Client: The target is a PaaI family thioesterase from Comamonadaceae. The site is mostly exposed β-strands, with greasy side chains scattered among hydroxyls and charges. How does a 77-residue helical minibinder cover it without burying polar groups unpaired?

Target sequence: MRLIGAAQVPAPEGRVWVRLPELREELLNQLPAAHGGVIMALLDSVMSRAAGELPGAPSRTAVTVEMSSRFHRPGRGALLAEGWVVHATRSLCSCAAQLLDAEGRVVATGSGTFKYWLAPTTWQHHEKMPAKK

Starting binder: DQDYETWDDMIIAPLSRLRQVHAAGGTPAELEAEYRAVMAELAQAHAEAEVYDPAEYEDFRQMLRNMYEVLLRFIRQ

In silico complex, binder last:
């Protein structure tokens, strides 16, 4: 997120907010407006963070398995991404997100499936590890 | 093997099918039809496999229902 100038900001409980305060020229498409890849990165970031910050999450790390989005309008000016957990299982988390412009209009909506990165418990305590140094 | 292929992986494709309706600009009726199809498919897989425990099966059903409701709101807004 720092590469594009975005940062997480304080959000209500159960929400993750990432703000992009400025659309630098390198982030624009030919319209100009926010490049679709920038929008997808913002949506992915808030969903991944929401999964990892969920109370009782099995790991703080959640990796993207699949995500999709629908773009509604050109993104211009300062942008705010909002993400939240829809449902979590032991190893997976479904999340949703939206991207808002400075006037509160929805630029894009999206959702994704995330997998918690878990340390192998049996491997960590397994007595049959073959290699020793 | 603990890559992306675990028991939970069976829910990934049904969730993707619902998401694709929203991404493609589908209608509420199209989303509901796909939701019913994935729920029936999950029920059949559960009955055939006999490897799901009841709590895990119910959790997967709830996961699909919750995502369906979110996507329905996105489509209707």
């Amino acid at each position: 997120m720092r590469l594009i100038g975005a940062a997480q900001v304080p959000a209500p409980e159960g929400r993750v907010w990432v703000r992009l305060p400025e659309l630098r020229e390198e982030l624009l498409n030919q319209l100009p407006a926010a490049h679709g890849g920038v929008i997808m990165a913002l949506l992915d970031s808030v969903m991944s963070r929401a999964a990892g910050e969920l109370p009782g999450a099995p790991s703080r790390t959640a990796v993207t398995v699949e995500m999709s989005s629908r773009f509604h309008r050109p993104g211009r000016g300062a942008l705010l991404a909002e993400g939240w957990v829809v449902h979590a299982t032991r190893s997976l988390c479904s999340c949703a997100a939206q991207l808002l412009d400075a006037e509160g209009r929805v630029v894009a909506t999206g959702s994704g499936t995330f997998k918690y990165w878990l340390a192998p418990t049996t491997w960590q305590h397994h007595e049959k590890m073959p290699a020793k140094k | 093997d603990q890559d992306y292929e675990t028991w939970d992986d069976m829910i990934i494709a049904p969730l993707s099918r619902l998401r694709q309706v929203h991404a493609a600009g589908g209608t509420p009726a199209e989303l509901e039809a796909e939701y019913r199809a994935v729920m029936a498919e999950l029920a059949q897989a559960h009955a055939e496999a006999e490897v799901y425990d009841p709590a895990e099966y119910e959790d997967f059903r709830q996961m699909l229902r919750n995502m369906y409701e979110v996507l329905l709101r996105f489509i209707r807004q």

Consultant: It lays helices 1 and 3 across the strands, offering both polar and nonpolar partners. All structures and binding effects here are computed estimates that experiments would have to confirm.

Client: What is your verdict on F74M, in the binder's helix 3: help, hindrance or neither?

Consultant: Neither, by prediction. Phenylalanine rests against the target's W84, A96 and T109, and methionine keeps W84 and T109. Another sizeable nonpolar group apparently suffices. The starting sequence remains the working design.

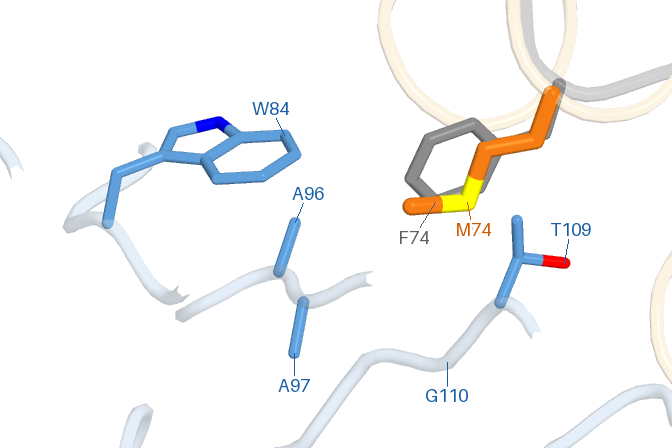
F74M near target W84, A96 and T109, with the old side chain gray, the new one orange and target residues blue. Here and below, any dashes link polar atoms that lie close in one sampled model; the text counts only contacts that most of the models share.

Client: Is D8Y, in helix 1, likely to harm binding?

Consultant: Yes, it is predicted to be harmful. Aspartate hydrogen-bonds to the target's T89 and S91, including the S91 backbone. Tyrosine retains only the contact with L92. A compact carboxylate probably fits this loop's hydrogen-bond donors better than a bulky ring.

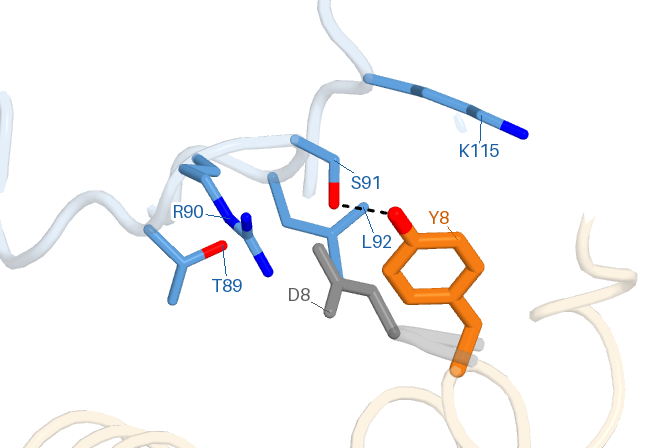
D8Y beside target T89, S91 and L92.

Client: Predict how A24S with M67S affects complex formation.

Consultant: It is predicted to be favoured. Position 24, in helix 1, only grazes target R70 either way. In helix 3, methionine's contacts with target V86, S94 and S111 give way to a serine hydrogen bond with S94. Binder R19 also gains bonds to S94 and the G112 backbone. The smaller residue may make room for a polar network, though neither replacement is tested alone. Both enter the working design.

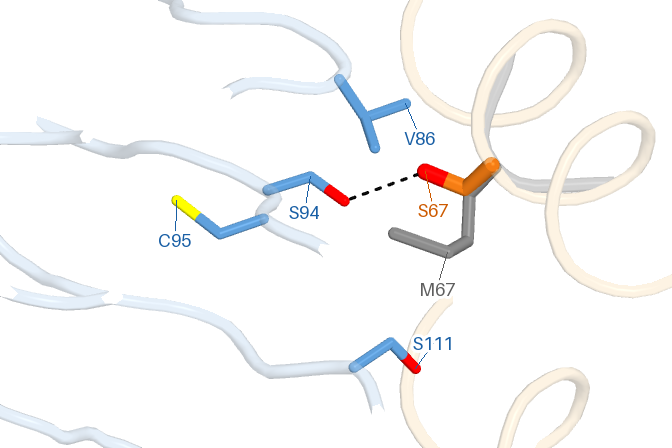
M67S near target V86, S94 and S111.

Client: R19E, in helix 1: good idea or bad?

Consultant: Bad idea; predicted binding drops sharply. Arginine forms a salt bridge with target E66 and hydrogen-bonds to S94, S111, T113 and the G112 backbone. Glutamate keeps only S111 and brings negative charge close to E66, probably adding repulsion. Binder S67 loses its bond to S94 too.

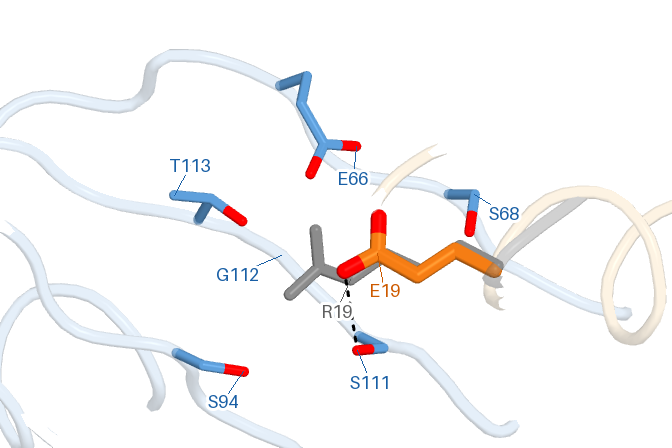
R19E among target E66, S94, S111, G112 and T113.

Client: And your verdict on R19E together with F74M?

Consultant: A large hindrance in the prediction. Methionine keeps all of phenylalanine's partners, but glutamate again faces target E66, now without its hydrogen bond to S111, and the binder shifts. R19E alone is enough for a loss of this order.

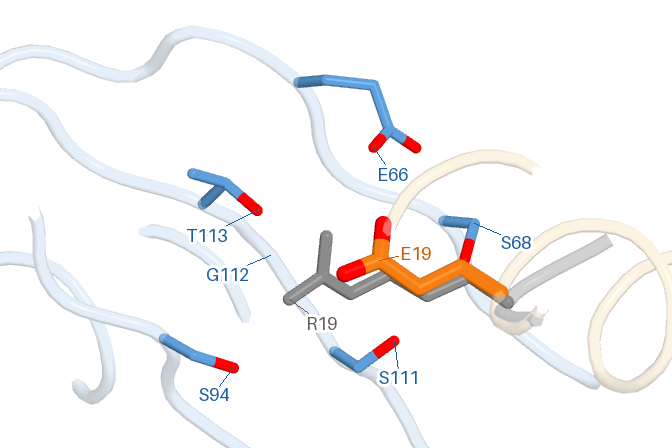
R19E, from the paired design, near target E66 and S111.

Client: Is V51E, in a binder loop, likely to be harmful?

Consultant: No, likely neutral. Neither valine nor glutamate makes lasting contact with the target, so the new charge has no evident partner. The working design keeps valine.

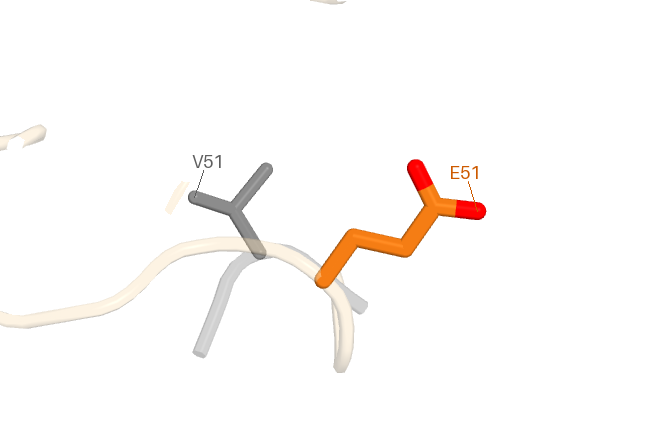
V51E, with no target residue close enough to draw.

Client: What does A23D, in helix 1, do to complex formation?

Consultant: It is predicted to disfavour it. Alanine's backbone hydrogen-bonds to target R70. Aspartate loses that bond, instead touching S68 and bonding to the S69 backbone. No salt bridge with R70 appears, so the charge may pay for shedding water with little return.

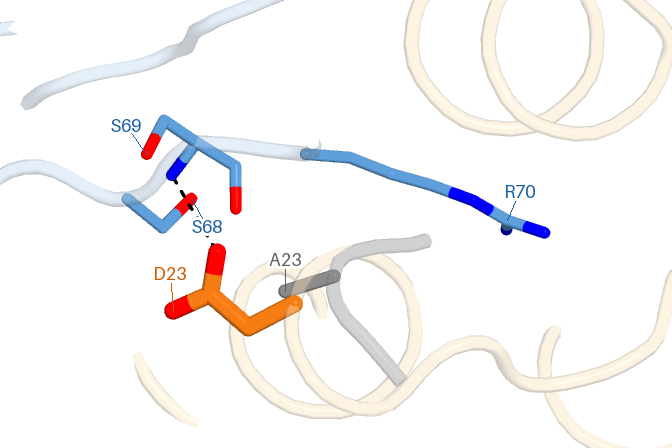
A23D alongside target S68, S69 and R70.

Client: Good idea or bad: N66R, in helix 3?

Consultant: Neither, really; modelled binding holds steady. Asparagine hydrogen-bonds to target H87, and arginine does likewise while also lying against it. The added contact brings no clear benefit, so asparagine stays.

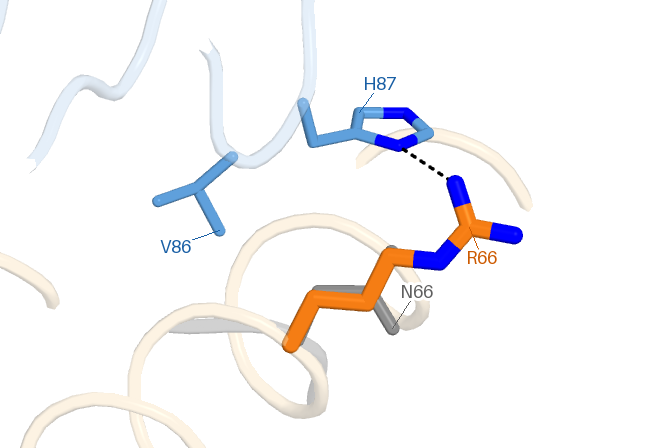
N66R beside target V86 and H87.

Client: Do D3E and N66Y together help or hinder?

Consultant: Neither is expected. Binder loop position 3 has no stable target contact before or after. Tyrosine trades the hydrogen bond with target H87 for packing against it, while binder D8 gains a salt bridge with target K115. The H87 bond seems dispensable in this combination, which is not retained.

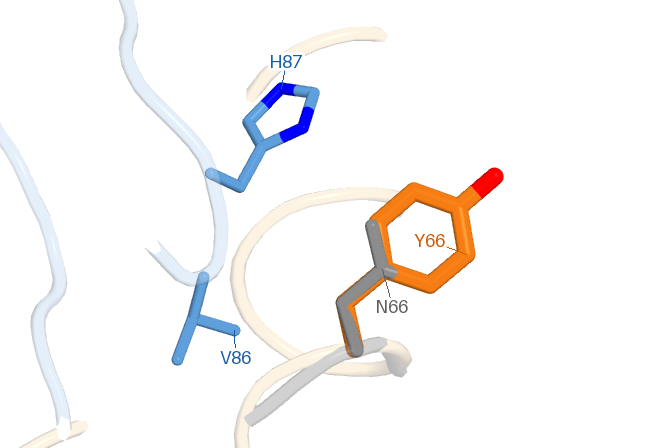
N66Y beside target V86 and H87.

Client: Is R19M likely to hurt?

Consultant: Yes, severely, according to the prediction. Methionine touches the target's E66, M67, S68, S111 and G112, but arginine's salt bridge and hydrogen bonds vanish, and the binder moves. With no negative charge introduced here, the loss suggests that the site needs polar partners and that filling the space is insufficient.

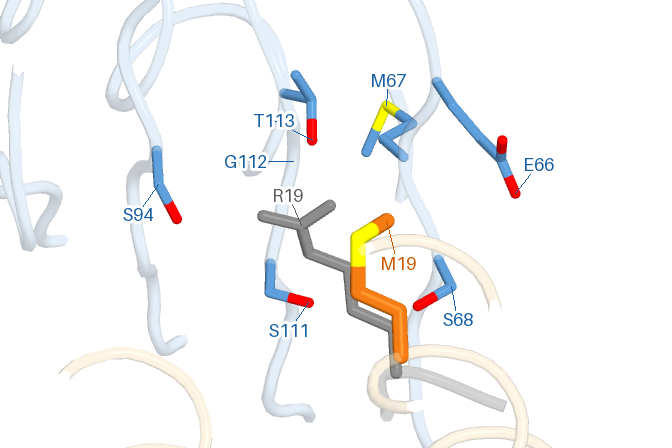
R19M among target E66, M67, S68, S111 and G112.

Client: Predict the effect of E56Y, in helix 3.

Consultant: Complex formation is predicted to be about the same. Glutamate's salt bridge with target R90 goes, and tyrosine merely brushes S91. Binder Y4 picks up a hydrogen bond and packing with R90, which may compensate. The working design is unchanged.

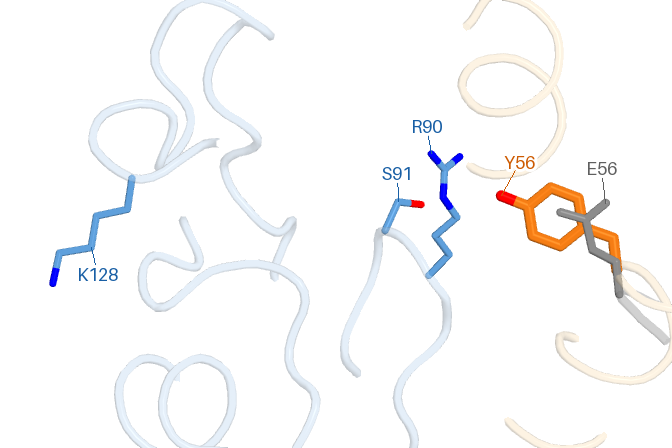
E56Y near target R90 and S91.

Client: L71I, also in helix 3: good idea or bad?

Consultant: Neither; computed affinity hardly moves. Both isomers only skim target S111, so the branching probably matters little. A few contacts appear elsewhere, including binder F74 with target G110, without clear gain. Leucine stays.

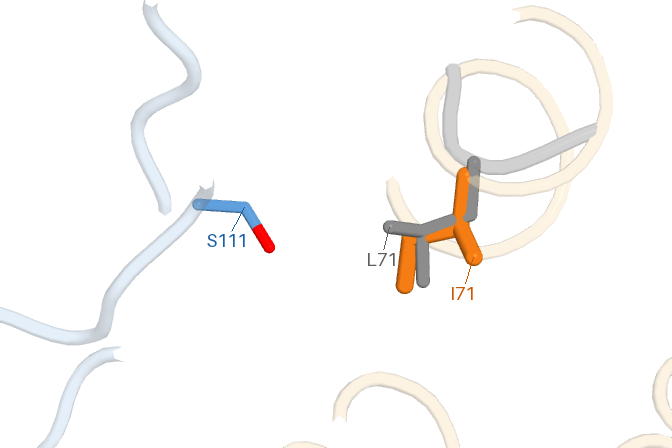
L71I near target S111.

Client: Your verdict on R19M with F74Q?

Consultant: A major predicted hindrance. No reliable binding arrangement emerges, so new contacts cannot be described. The pair removes arginine's network around target E66 and the ring against W84. R19M is very damaging by itself, leaving glutamine's share unknown.

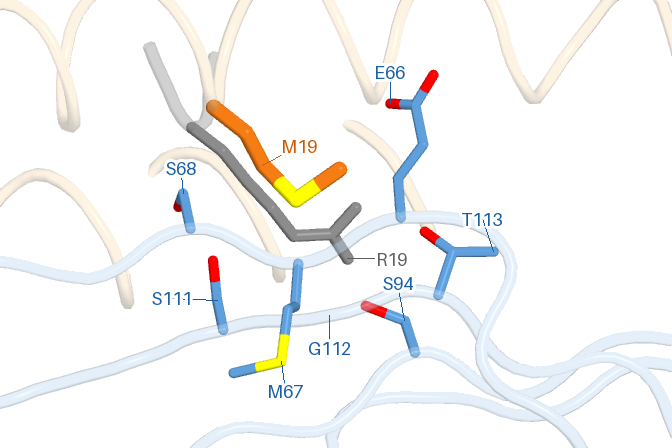
R19M, from the paired design, with target E66, S94, S111 and T113.

Client: Is F74K likely to be harmful?

Consultant: Yes, very harmful in the prediction, which cannot place the binder with confidence. Phenylalanine covers target W84, A96 and T109. Since methionine is tolerated, the likely trouble is putting a charge on this largely nonpolar patch.

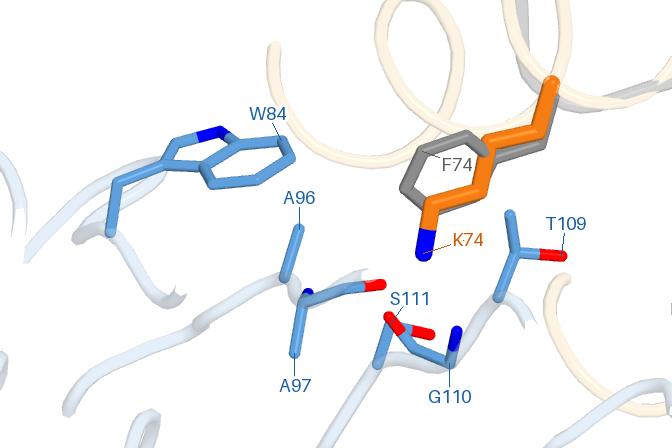
F74K laid onto the earlier design's pose, near target W84, A96 and T109.

Client: How does I11M, in helix 1, affect complex formation?

Consultant: It is predicted to favour it. Both side chains make only glancing contact with target L92, so the local contacts don't explain the gain. Elsewhere, binder Y4 gains a backbone hydrogen bond to target K115 and contact with L118, and binder T6 bonds to target S91. Methionine may help the N-terminal loop settle. It joins the working design.

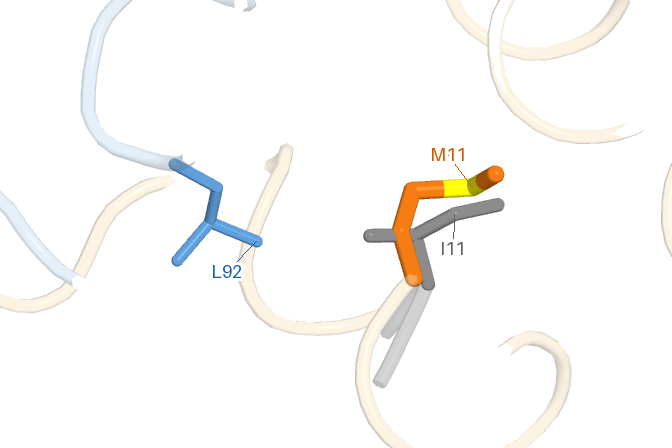
I11M near target L92.

Client: R19K with F74M: good idea or bad?

Consultant: Bad idea; expected binding drops. Lysine still bonds to target S94 and the G112 backbone, but loses the E66 salt bridge and the bonds to S111 and T113. Methionine touches only T109, and binder Y4 loses its hold on K115 and L118. F74M alone is neutral in the starting design, so I suspect lysine, whose single amino group cannot span as many partners as arginine's guanidinium.

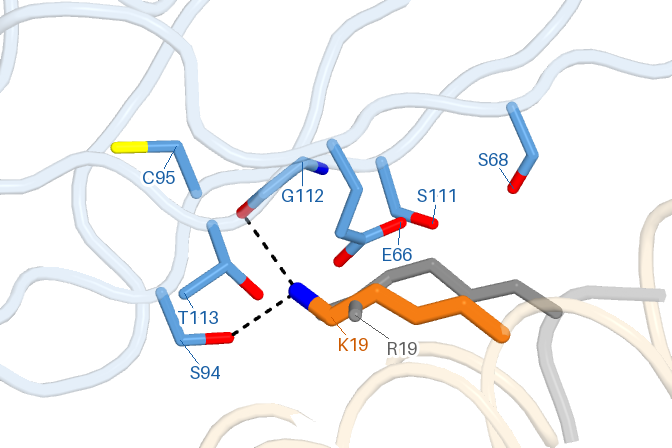
R19K among target E66, S94, S111, G112 and T113.

Client: Is M63F, in helix 3, a help or a hindrance?

Consultant: A predicted hindrance. Methionine nestles among target H87, T89, L92, C93 and S94. Phenylalanine loses L92 and C93, and binder S67 loses its bond to S94. The rigid ring probably follows this surface less well than a flexible chain.

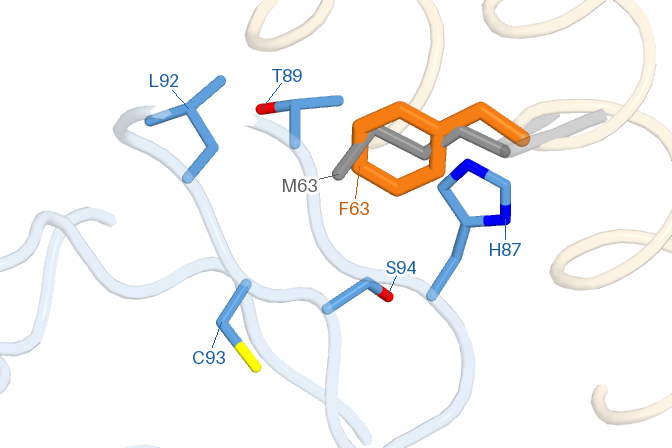
M63F among target H87, T89, L92, C93 and S94.

Client: Are D9K and F74Q together likely to harm binding?

Consultant: Yes, the predicted loss is large. In helix 1, lysine gives up aspartate's salt bridge with target K115 and finds no steady partner. Glutamine keeps T109 and bonds to the G110 backbone, but leaves W84 and A96. Lost charge pairing and lost nonpolar cover could both contribute; this design cannot separate them.

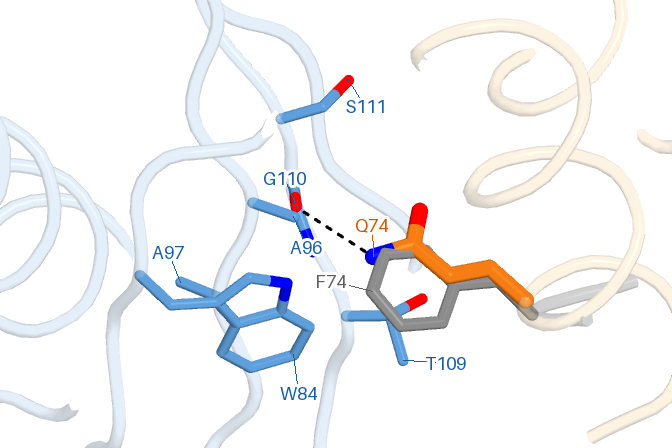
F74Q near target W84, A96, T109 and G110.

Client: Which design is best overall?

Consultant: The working design carrying I11M, A24S and M67S. It is predicted to bind far better than the start, with a confidently modelled interface.

Final binder: DQDYETWDDMMIAPLSRLRQVHASGGTPAELEAEYRAVMAELAQAHAEAEVYDPAEYEDFRQMLRNSYEVLLRFIRQ

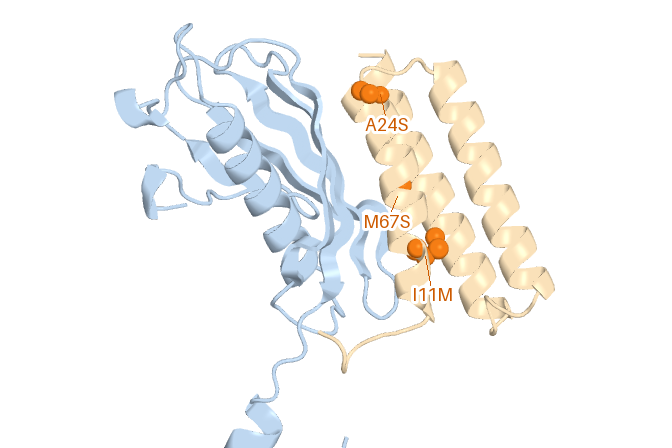
The final complex, target pale blue and binder pale orange, with side chains that differ from the start as orange spheres.

Client: So what does this target want from a binder?

Consultant: The predictions favour a polar centre with nonpolar contacts alongside. Binder position 19 wants arginine, pairing with target E66 and bonding to S94, S111, T113 and the G112 backbone. Serine at binder 67 fits that network, though its benefit is seen only together with A24S. Aspartate at binder 8 suits the target's T89 and S91, and aspartate at 9 pairs with K115, although its value is not isolated.

Binder position 74 favours a large nonpolar side chain against target W84, position 63 a flexible methionine, and position 23 alanine over aspartate. Methionine at 11 seems to help indirectly. Positions 51, 56, 66 and 71 tolerate the replacements tried, without gain. The predictions argue against giving up arginine at 19, adding charge at 23 or 74, and putting aromatic bulk at 8 or 63.